User: What surface does this minibinder cover on the fructose PTS transporter subunit IIA from Anaerosalibacter?

Target: MDLKDVFFKEGFIFDLKGNDKIEVFDEMIEVLYKNNRIRDKENFKYAILKREEEGPTGIGNGIAIPHGVSDSVNVPTIIYGYKESGLDYESLDDTDVSMVFMIAVPKGSNNEHLKILSQLARTLVHKEVVEGIRNAKSPEEILKVF

Starting binder: MTYKELAEEAREAFDEIVEEVAEEHNASEEEIDVFYAAFLEVMQEFSFSIKEESPFDEKRIQLNMEMLKQDFKDKLEEIVEEYKAQ

Predicted structure:
């Protein structure tokens, strides 16, 4: 699977407006719903929040990868959001999160779920890659690191 | 050292271990993907250990990191052995 194919045209929000983690999740989920990536906002939000209860998805370097597996997901999808002011996310490194990669996966796609998460981690562990993403102003600039 | 600096050190150390094991065993792309799934798990385990350390004790956090580094390396080598058995 090419990770670029899991993103979608409308799934790049360069100015997240939410003031906290939950508002940001709602903002990103709304975009998923409006673009038919998911068909039930509350069901998918529950899956995301349930995963967050198991442990933080803030992986450091200002990045979070909230993810959920749900029957409400139509197609494996990543949506990107950027919050310049940062979010208190309880990240591993006790820093604010500014770059959110939210991952939506249909039930029964466990191999795809693992591959998406591992490929994101493999790329986003490198500080120079993350700084390129932080400075990106277009979807193309985000996608080229993958 | 701050929490941030310790977390950054751990991330770099765990990534170096992935690279070391991958190179030593000439790991396939599929194996490396599984290594990074395990990397996410050890990062979360380290984050949990920092948050349980109260009051903050840098020396205990460093000792926990060294233990996790060895456990993580052992885990990656087990993955390599599983792939050799296929």

Model: Two binder helices lie across a helical stretch of the target, from Leu114 to Lys127, and the neighbouring loops around Gly60 and Leu92. The surface mixes nonpolar side chains with charged ones. None of these binders has been made or tested, so all structures and outcomes are computed predictions.

User: Estimate whether R11L/Q44V improves, impairs or maintains binding.

Model: It is predicted to impair it. Arg11, on the binder's first helix, forms a salt bridge with the target's Asp93, hydrogen-bonds to Asn61 and touches Gly60 and Val125. Gln44, on the second, hydrogen-bonds to the backbone of the target's Pro56. Leucine and valine side chains cannot form these bonds, but the variant has no reliable placement, and neither mutation can be singled out.

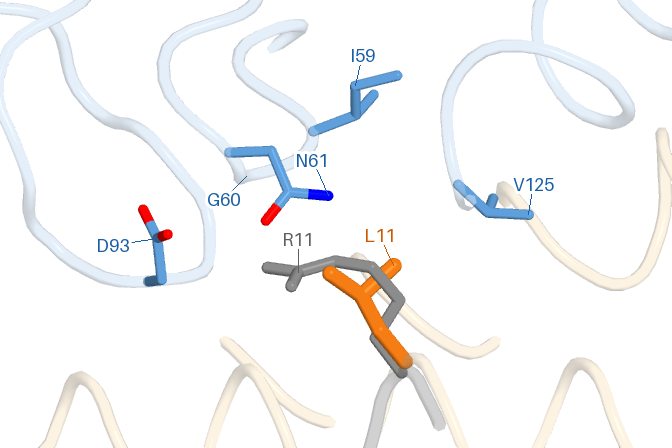
R11L near the target's Gly60, Asn61, Asp93 and Val125, with the old side chain gray, the new one orange and target residues blue. Here and below, any dashes link polar atoms that lie close in one sampled model; the text counts only contacts that most of the models share.

User: Is binding gained or reduced with Q44E?

Model: Neither; predicted binding is about the same. The binder trades its hydrogen bond to the target's Pro56 backbone for a salt bridge with Arg51. The exchange appears roughly even, and Gln44 stays.

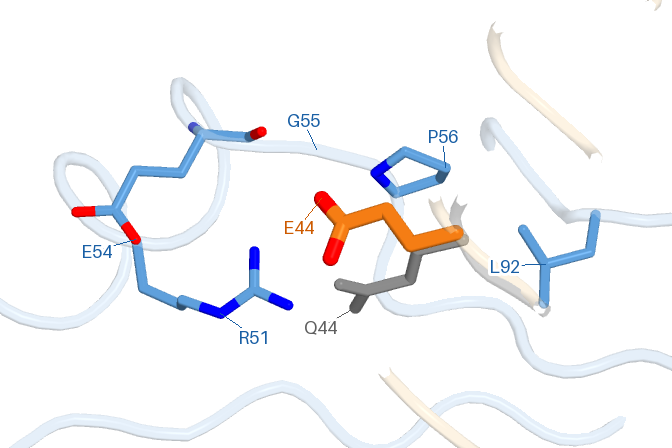
Q44E with the target's Arg51, Gly55 and Pro56.

User: Is complex formation favoured or disfavoured by F39Y?

Model: Neither, in the prediction. Both rings rest against the target's Val125 from the second helix. The added hydroxyl finds no partner on the target, and Phe39 is retained.

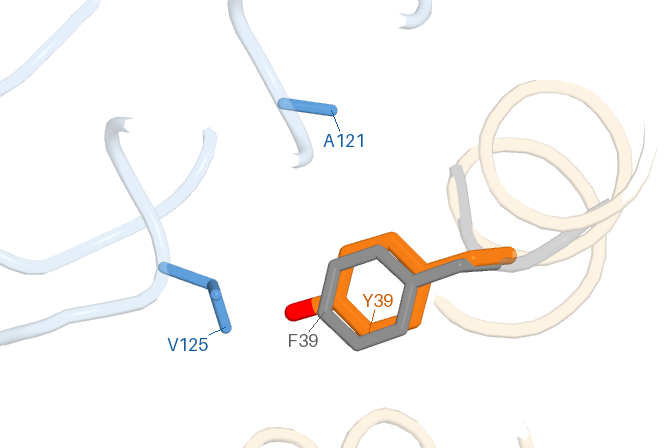
F39Y beside the target's Ala121 and Val125.

User: Is the E8K variant worse at binding than the current lead?

Model: Yes, it is predicted to be worse. Glu8, on the first helix, forms a salt bridge with the target's Lys127. Reversing the charge would replace attraction with repulsion, which may explain why no dependable binding arrangement emerges.

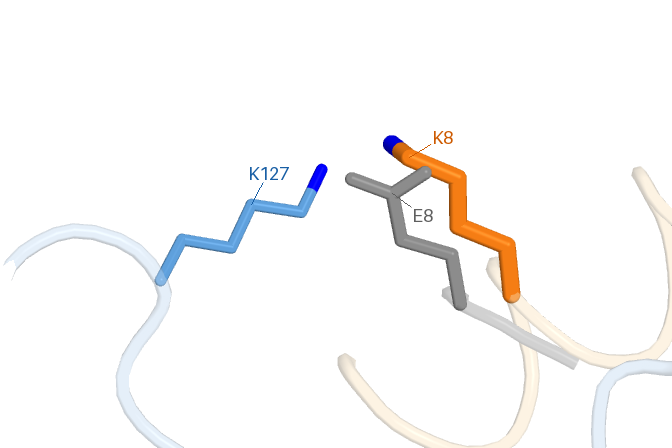
E8K and the target's Lys127.

User: Would you keep the D33N variant or drop it?

Model: Either way; predicted binding hardly shifts. Asp33, on the second helix, forms salt bridges with the target's Lys115 and Arg122. Asparagine instead hydrogen-bonds to Arg122 and, through the backbone, to Ser118, which seems to compensate for the lost charge. The current lead keeps Asp33.

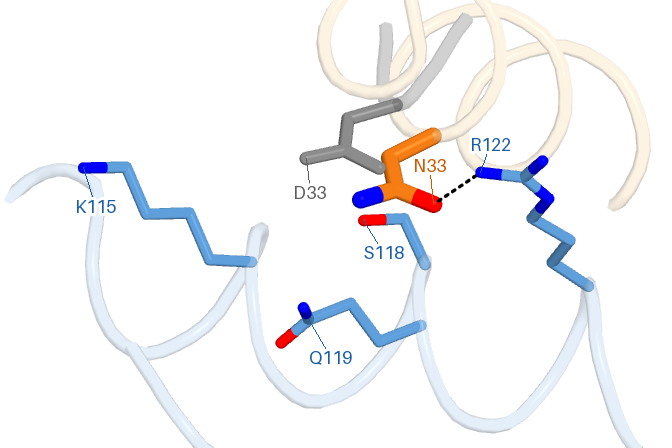
D33N among the target's Lys115, Ser118 and Arg122.

User: What is your estimate for M43L?

Model: It likely improves binding in the model, and becomes the current lead. Both side chains touch the target's Leu92 from the second helix. Branched, less flexible leucine may fit this nonpolar spot better, though the contacts alone don't explain the gain. It comes even as the binder's Arg11 loses its salt bridge with Asp93.

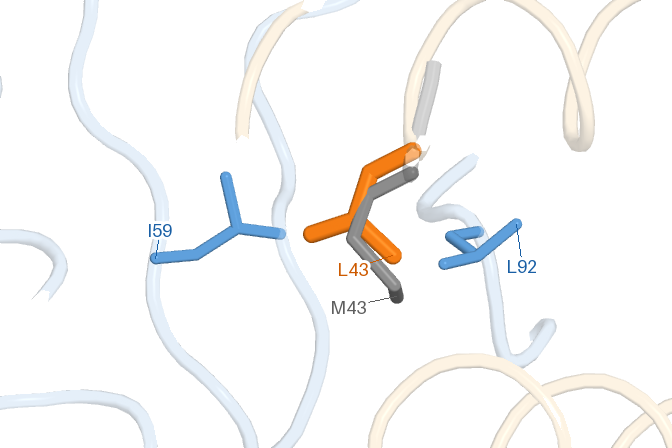
M43L next to the target's Ile59 and Leu92.

User: Does A7E/D33Q gain or lose binding?

Model: Predicted binding is reduced. The binder's small Ala7 sits against the target's Leu92 and Asp93, whereas glutamate only grazes Gly60, Asp93 and Asp94. Residue 33 shifts its contact from the target's Ser118 to Lys115, and the binder's Tyr3 leaves Asp94. An acid facing an acidic loop is a plausible cause, but this step doesn't separate the mutations.

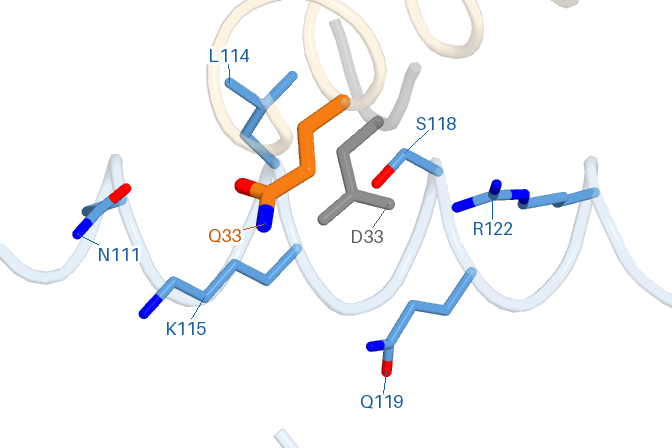
D33Q with the target's Leu114, Lys115, Ser118 and Arg122.

User: Does E29R/I32V favour or disfavour the complex?

Model: The prediction disfavours it. On the second helix, Glu29 forms a salt bridge with the target's Arg122, and Ile32 leans against that same residue. The mutations bring in a like charge and shorten the nonpolar neighbour. Either could hurt, and the variant's position on the target becomes uncertain.

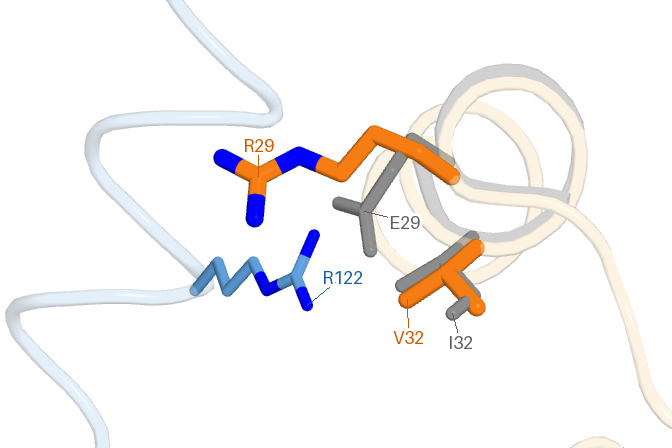
E29R/I32V near the target's Arg122.

User: Does F46V bind worse than the current lead?

Model: Yes, according to the prediction. Valine still reaches the target's Leu92 from the second helix, as Phe46 does. Elsewhere, the binder's Tyr3 loses Asp94, while Asp33 gains a backbone hydrogen bond to Ser118. The smaller side chain may cover Leu92 less fully or leave a gap between the binder's helices.

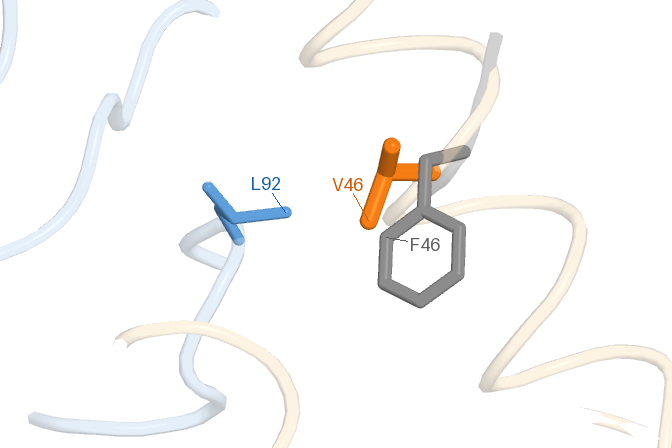
F46V beside the target's Leu92.

User: Would you keep or drop V34I?

Model: Either would do, as computed binding is comparable. Both residues just brush the target's Leu114 from the second helix. The binder's Ala37 picks up contact with Leu114, without evident benefit, so Val34 remains.

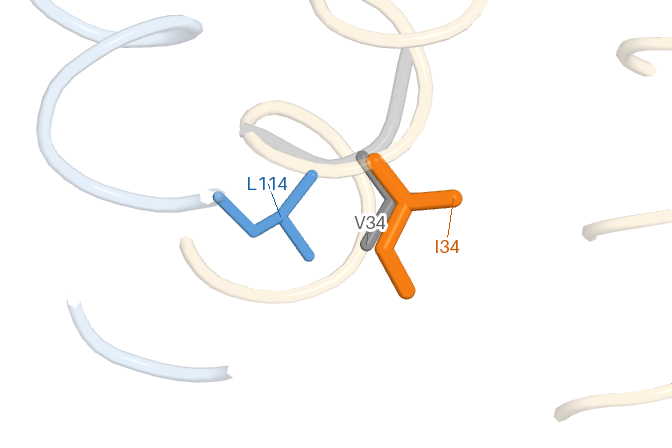
V34I and the target's Leu114.

User: Estimate the effect of Y3L/I50L on binding.

Model: It is predicted to improve binding, and both mutations join M43L in the current lead. At the start of the first helix, Tyr3 touches the target's Asp94, while leucine touches Asp93. On the second, Ile50 has no consistent partner, but leucine reaches the target's Leu92 and Asp93. The binder's Leu43 gives up Leu92, and Asp33 gains a backbone hydrogen bond to Ser118. A closer fit around this loop may be responsible, though the credit cannot be divided.

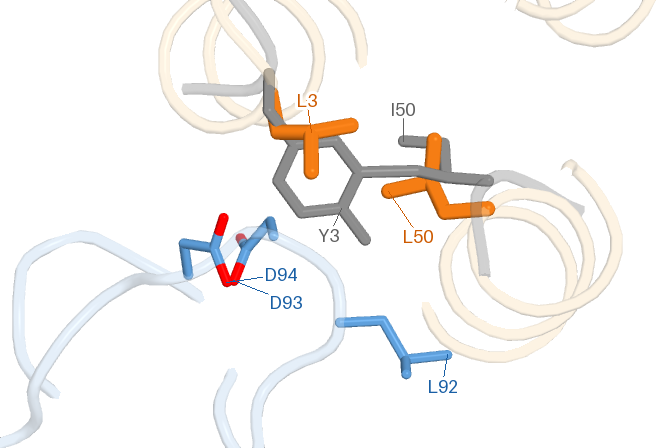
Y3L/I50L with the target's Leu92, Asp93 and Asp94.

User: Is binding gained or reduced with A7R/Y36T?

Model: Greatly reduced, the prediction says. The binder's Ala7 sits close against the target's Asp93, and Tyr36, on the second helix, covers Ser118, Ala121 and Arg122. Arginine may be too bulky for the first spot, and threonine too small for the second. The variant has no trustworthy placement, so both explanations remain guesses.

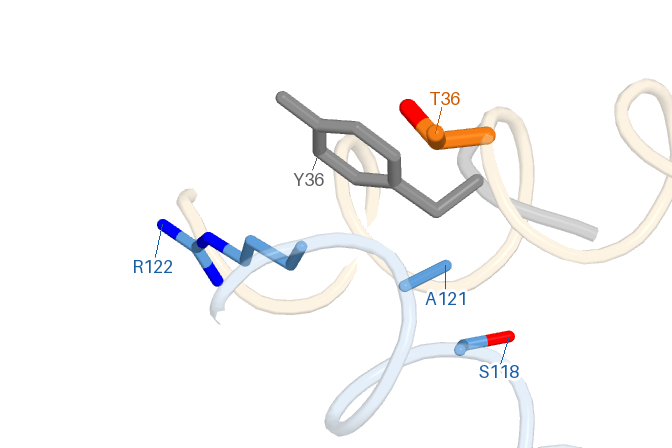
Y36T, with the variant laid onto the earlier design's pose, near the target's Ser118, Ala121 and Arg122.

User: Is complex formation favoured or disfavoured by E29Q?

Model: Disfavoured, as modelled. The binder's Glu29 forms a salt bridge with the target's Arg122, which glutamine merely skims. Nearby contacts rearrange: Asp33 gains Leu114 and changes how it hydrogen-bonds to Ser118, and Phe39 replaces Tyr36 against the target's Ala121. Since glutamine is about the same size as glutamate, the charge appears to be what matters.

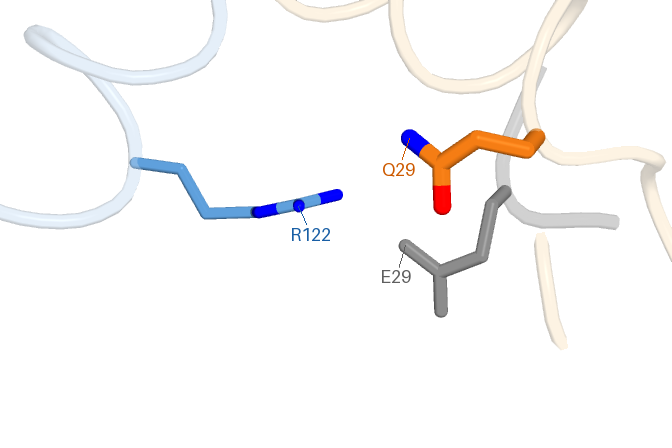
E29Q facing the target's Arg122.

User: Is D15A/V34H worse at binding than the current lead?

Model: No, it is predicted to be better, and both mutations are carried forward. Asp15, on the first helix, touches the target's Val125, while alanine makes no steady contact in this step. His34 settles against the target's Leu114, which valine hardly reaches. The binder's Asp33 also gains Leu114 and swaps its backbone hydrogen bond to Ser118 for another, while Arg11 loses Val125. Removing a charge beside a nonpolar residue could help, as could covering Leu114, but neither mutation is assessed alone.

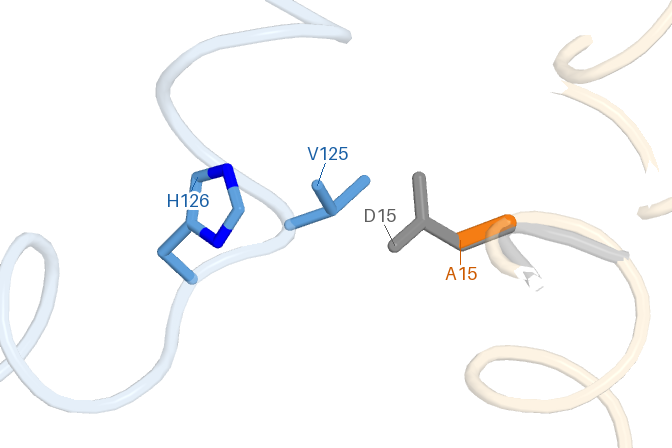
D15A near the target's Val125 and His126.

User: Would you keep the L43R variant or drop it?

Model: Drop it; predicted binding suffers. The binder's Leu43 now only lightly touches the target's Ile59. Arginine lies against Ile59, hydrogen-bonds to the Gly58 backbone and forms a salt bridge with Asp93. Those additions don't explain a loss. Perhaps burying a charge at this nonpolar spot costs more than the new bonds repay.

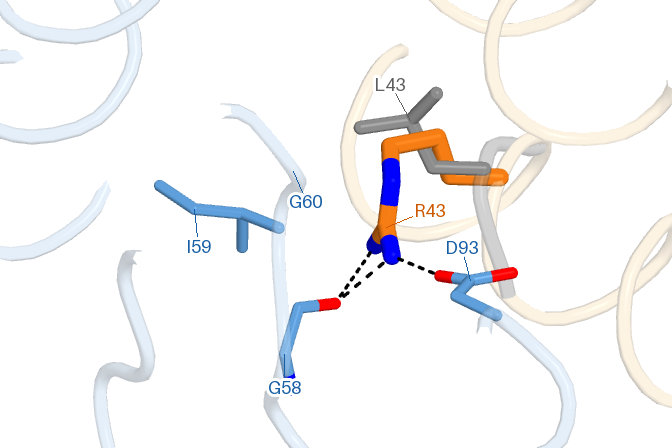
L43R among the target's Gly58, Ile59 and Asp93.

User: Does R11I improve, impair or maintain binding?

Model: It is expected to impair it. In the current lead, Arg11 touches the target's Gly60 and again forms a salt bridge with Asp93. Isoleucine contacts Leu92 instead, and the binder's Leu50 regains that residue too. Arginine's reach and polarity seem to suit this loop better, consistent with R11L/Q44V, although the salt bridge itself comes and goes between leads.

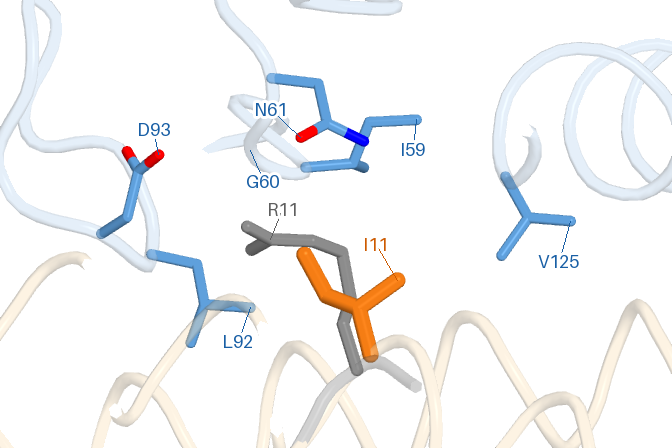
R11I with the target's Gly60, Leu92 and Asp93.

User: Is binding gained or reduced with Y36W?

Model: Gained, by prediction, and the variant becomes the current lead. Tryptophan keeps Tyr36's contacts with the target's Ser118, Ala121 and Arg122 and extends to Val125, though the binder's Ile32 loses touch with Arg122. The broader ring probably covers more of this helix face.

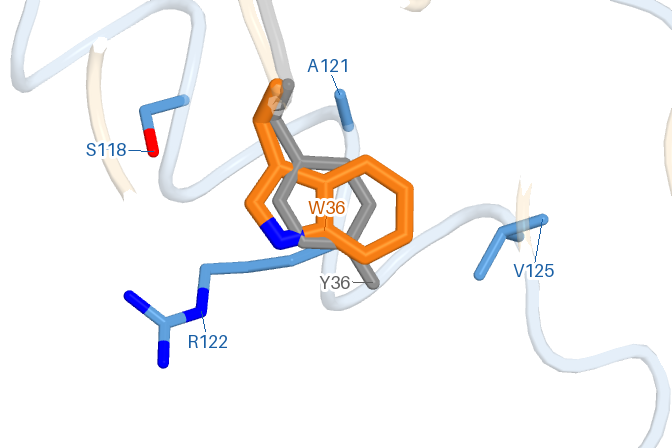
Y36W against the target's Ser118, Ala121, Arg122 and Val125.

User: Which design comes out best overall?

Model: The one carrying Y3L/D15A/V34H/Y36W/M43L/I50L. Its predicted binding is far better than the starting binder's, and its interface is modelled with confidence.

Final binder: MTLKELAEEAREAFAEIVEEVAEEHNASEEEIDHFWAAFLEVLQEFSFSLKEESPFDEKRIQLNMEMLKQDFKDKLEEIVEEYKAQ

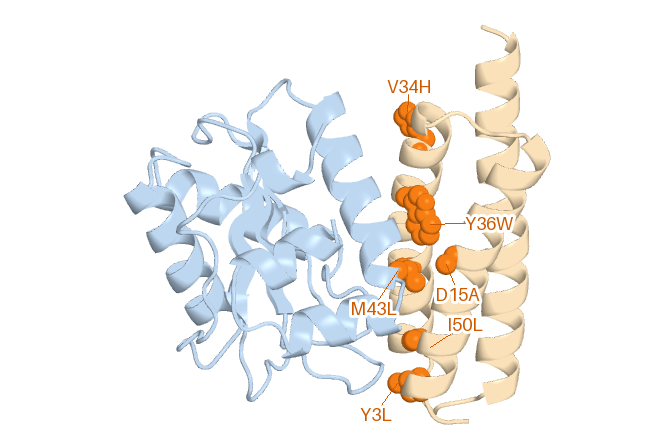
The whole final complex, with the target pale blue, the binder pale orange and side chains that differ from the start as orange spheres.

User: So what does this target want from a binder?

Model: The predictions favour a nonpolar centre with matching charges around it. A broad aromatic ring at binder position 36 covers the target's helix from Ser118 to Val125. Beside it, the binder's Phe39 meets Val125, and Leu40, which is never varied, lies against Ile65, Leu117 and Ala121.

At the edges, the predictions favour the binder's Glu8 opposite Lys127, Glu29 opposite Arg122, and Arg11 by the Gly60 loop. Positions 33 and 44 look more forgiving, accepting either an acid or its matching amide.

Towards the target's Leu92 loop, they favour leucine at binder position 43 and phenylalanine over valine at 46. Leu3 with Leu50, and Ala15 with His34, are supported only as pairs. Ala7 is best left small, although both larger replacements come with a second mutation.

They argue against reversing the charge at binder position 8, removing it at 29, putting a nonpolar residue at 11 or, tentatively, shrinking the ring at 36. They also disfavour arginine at 43, which shows that extra polar contacts need not mean better predicted binding.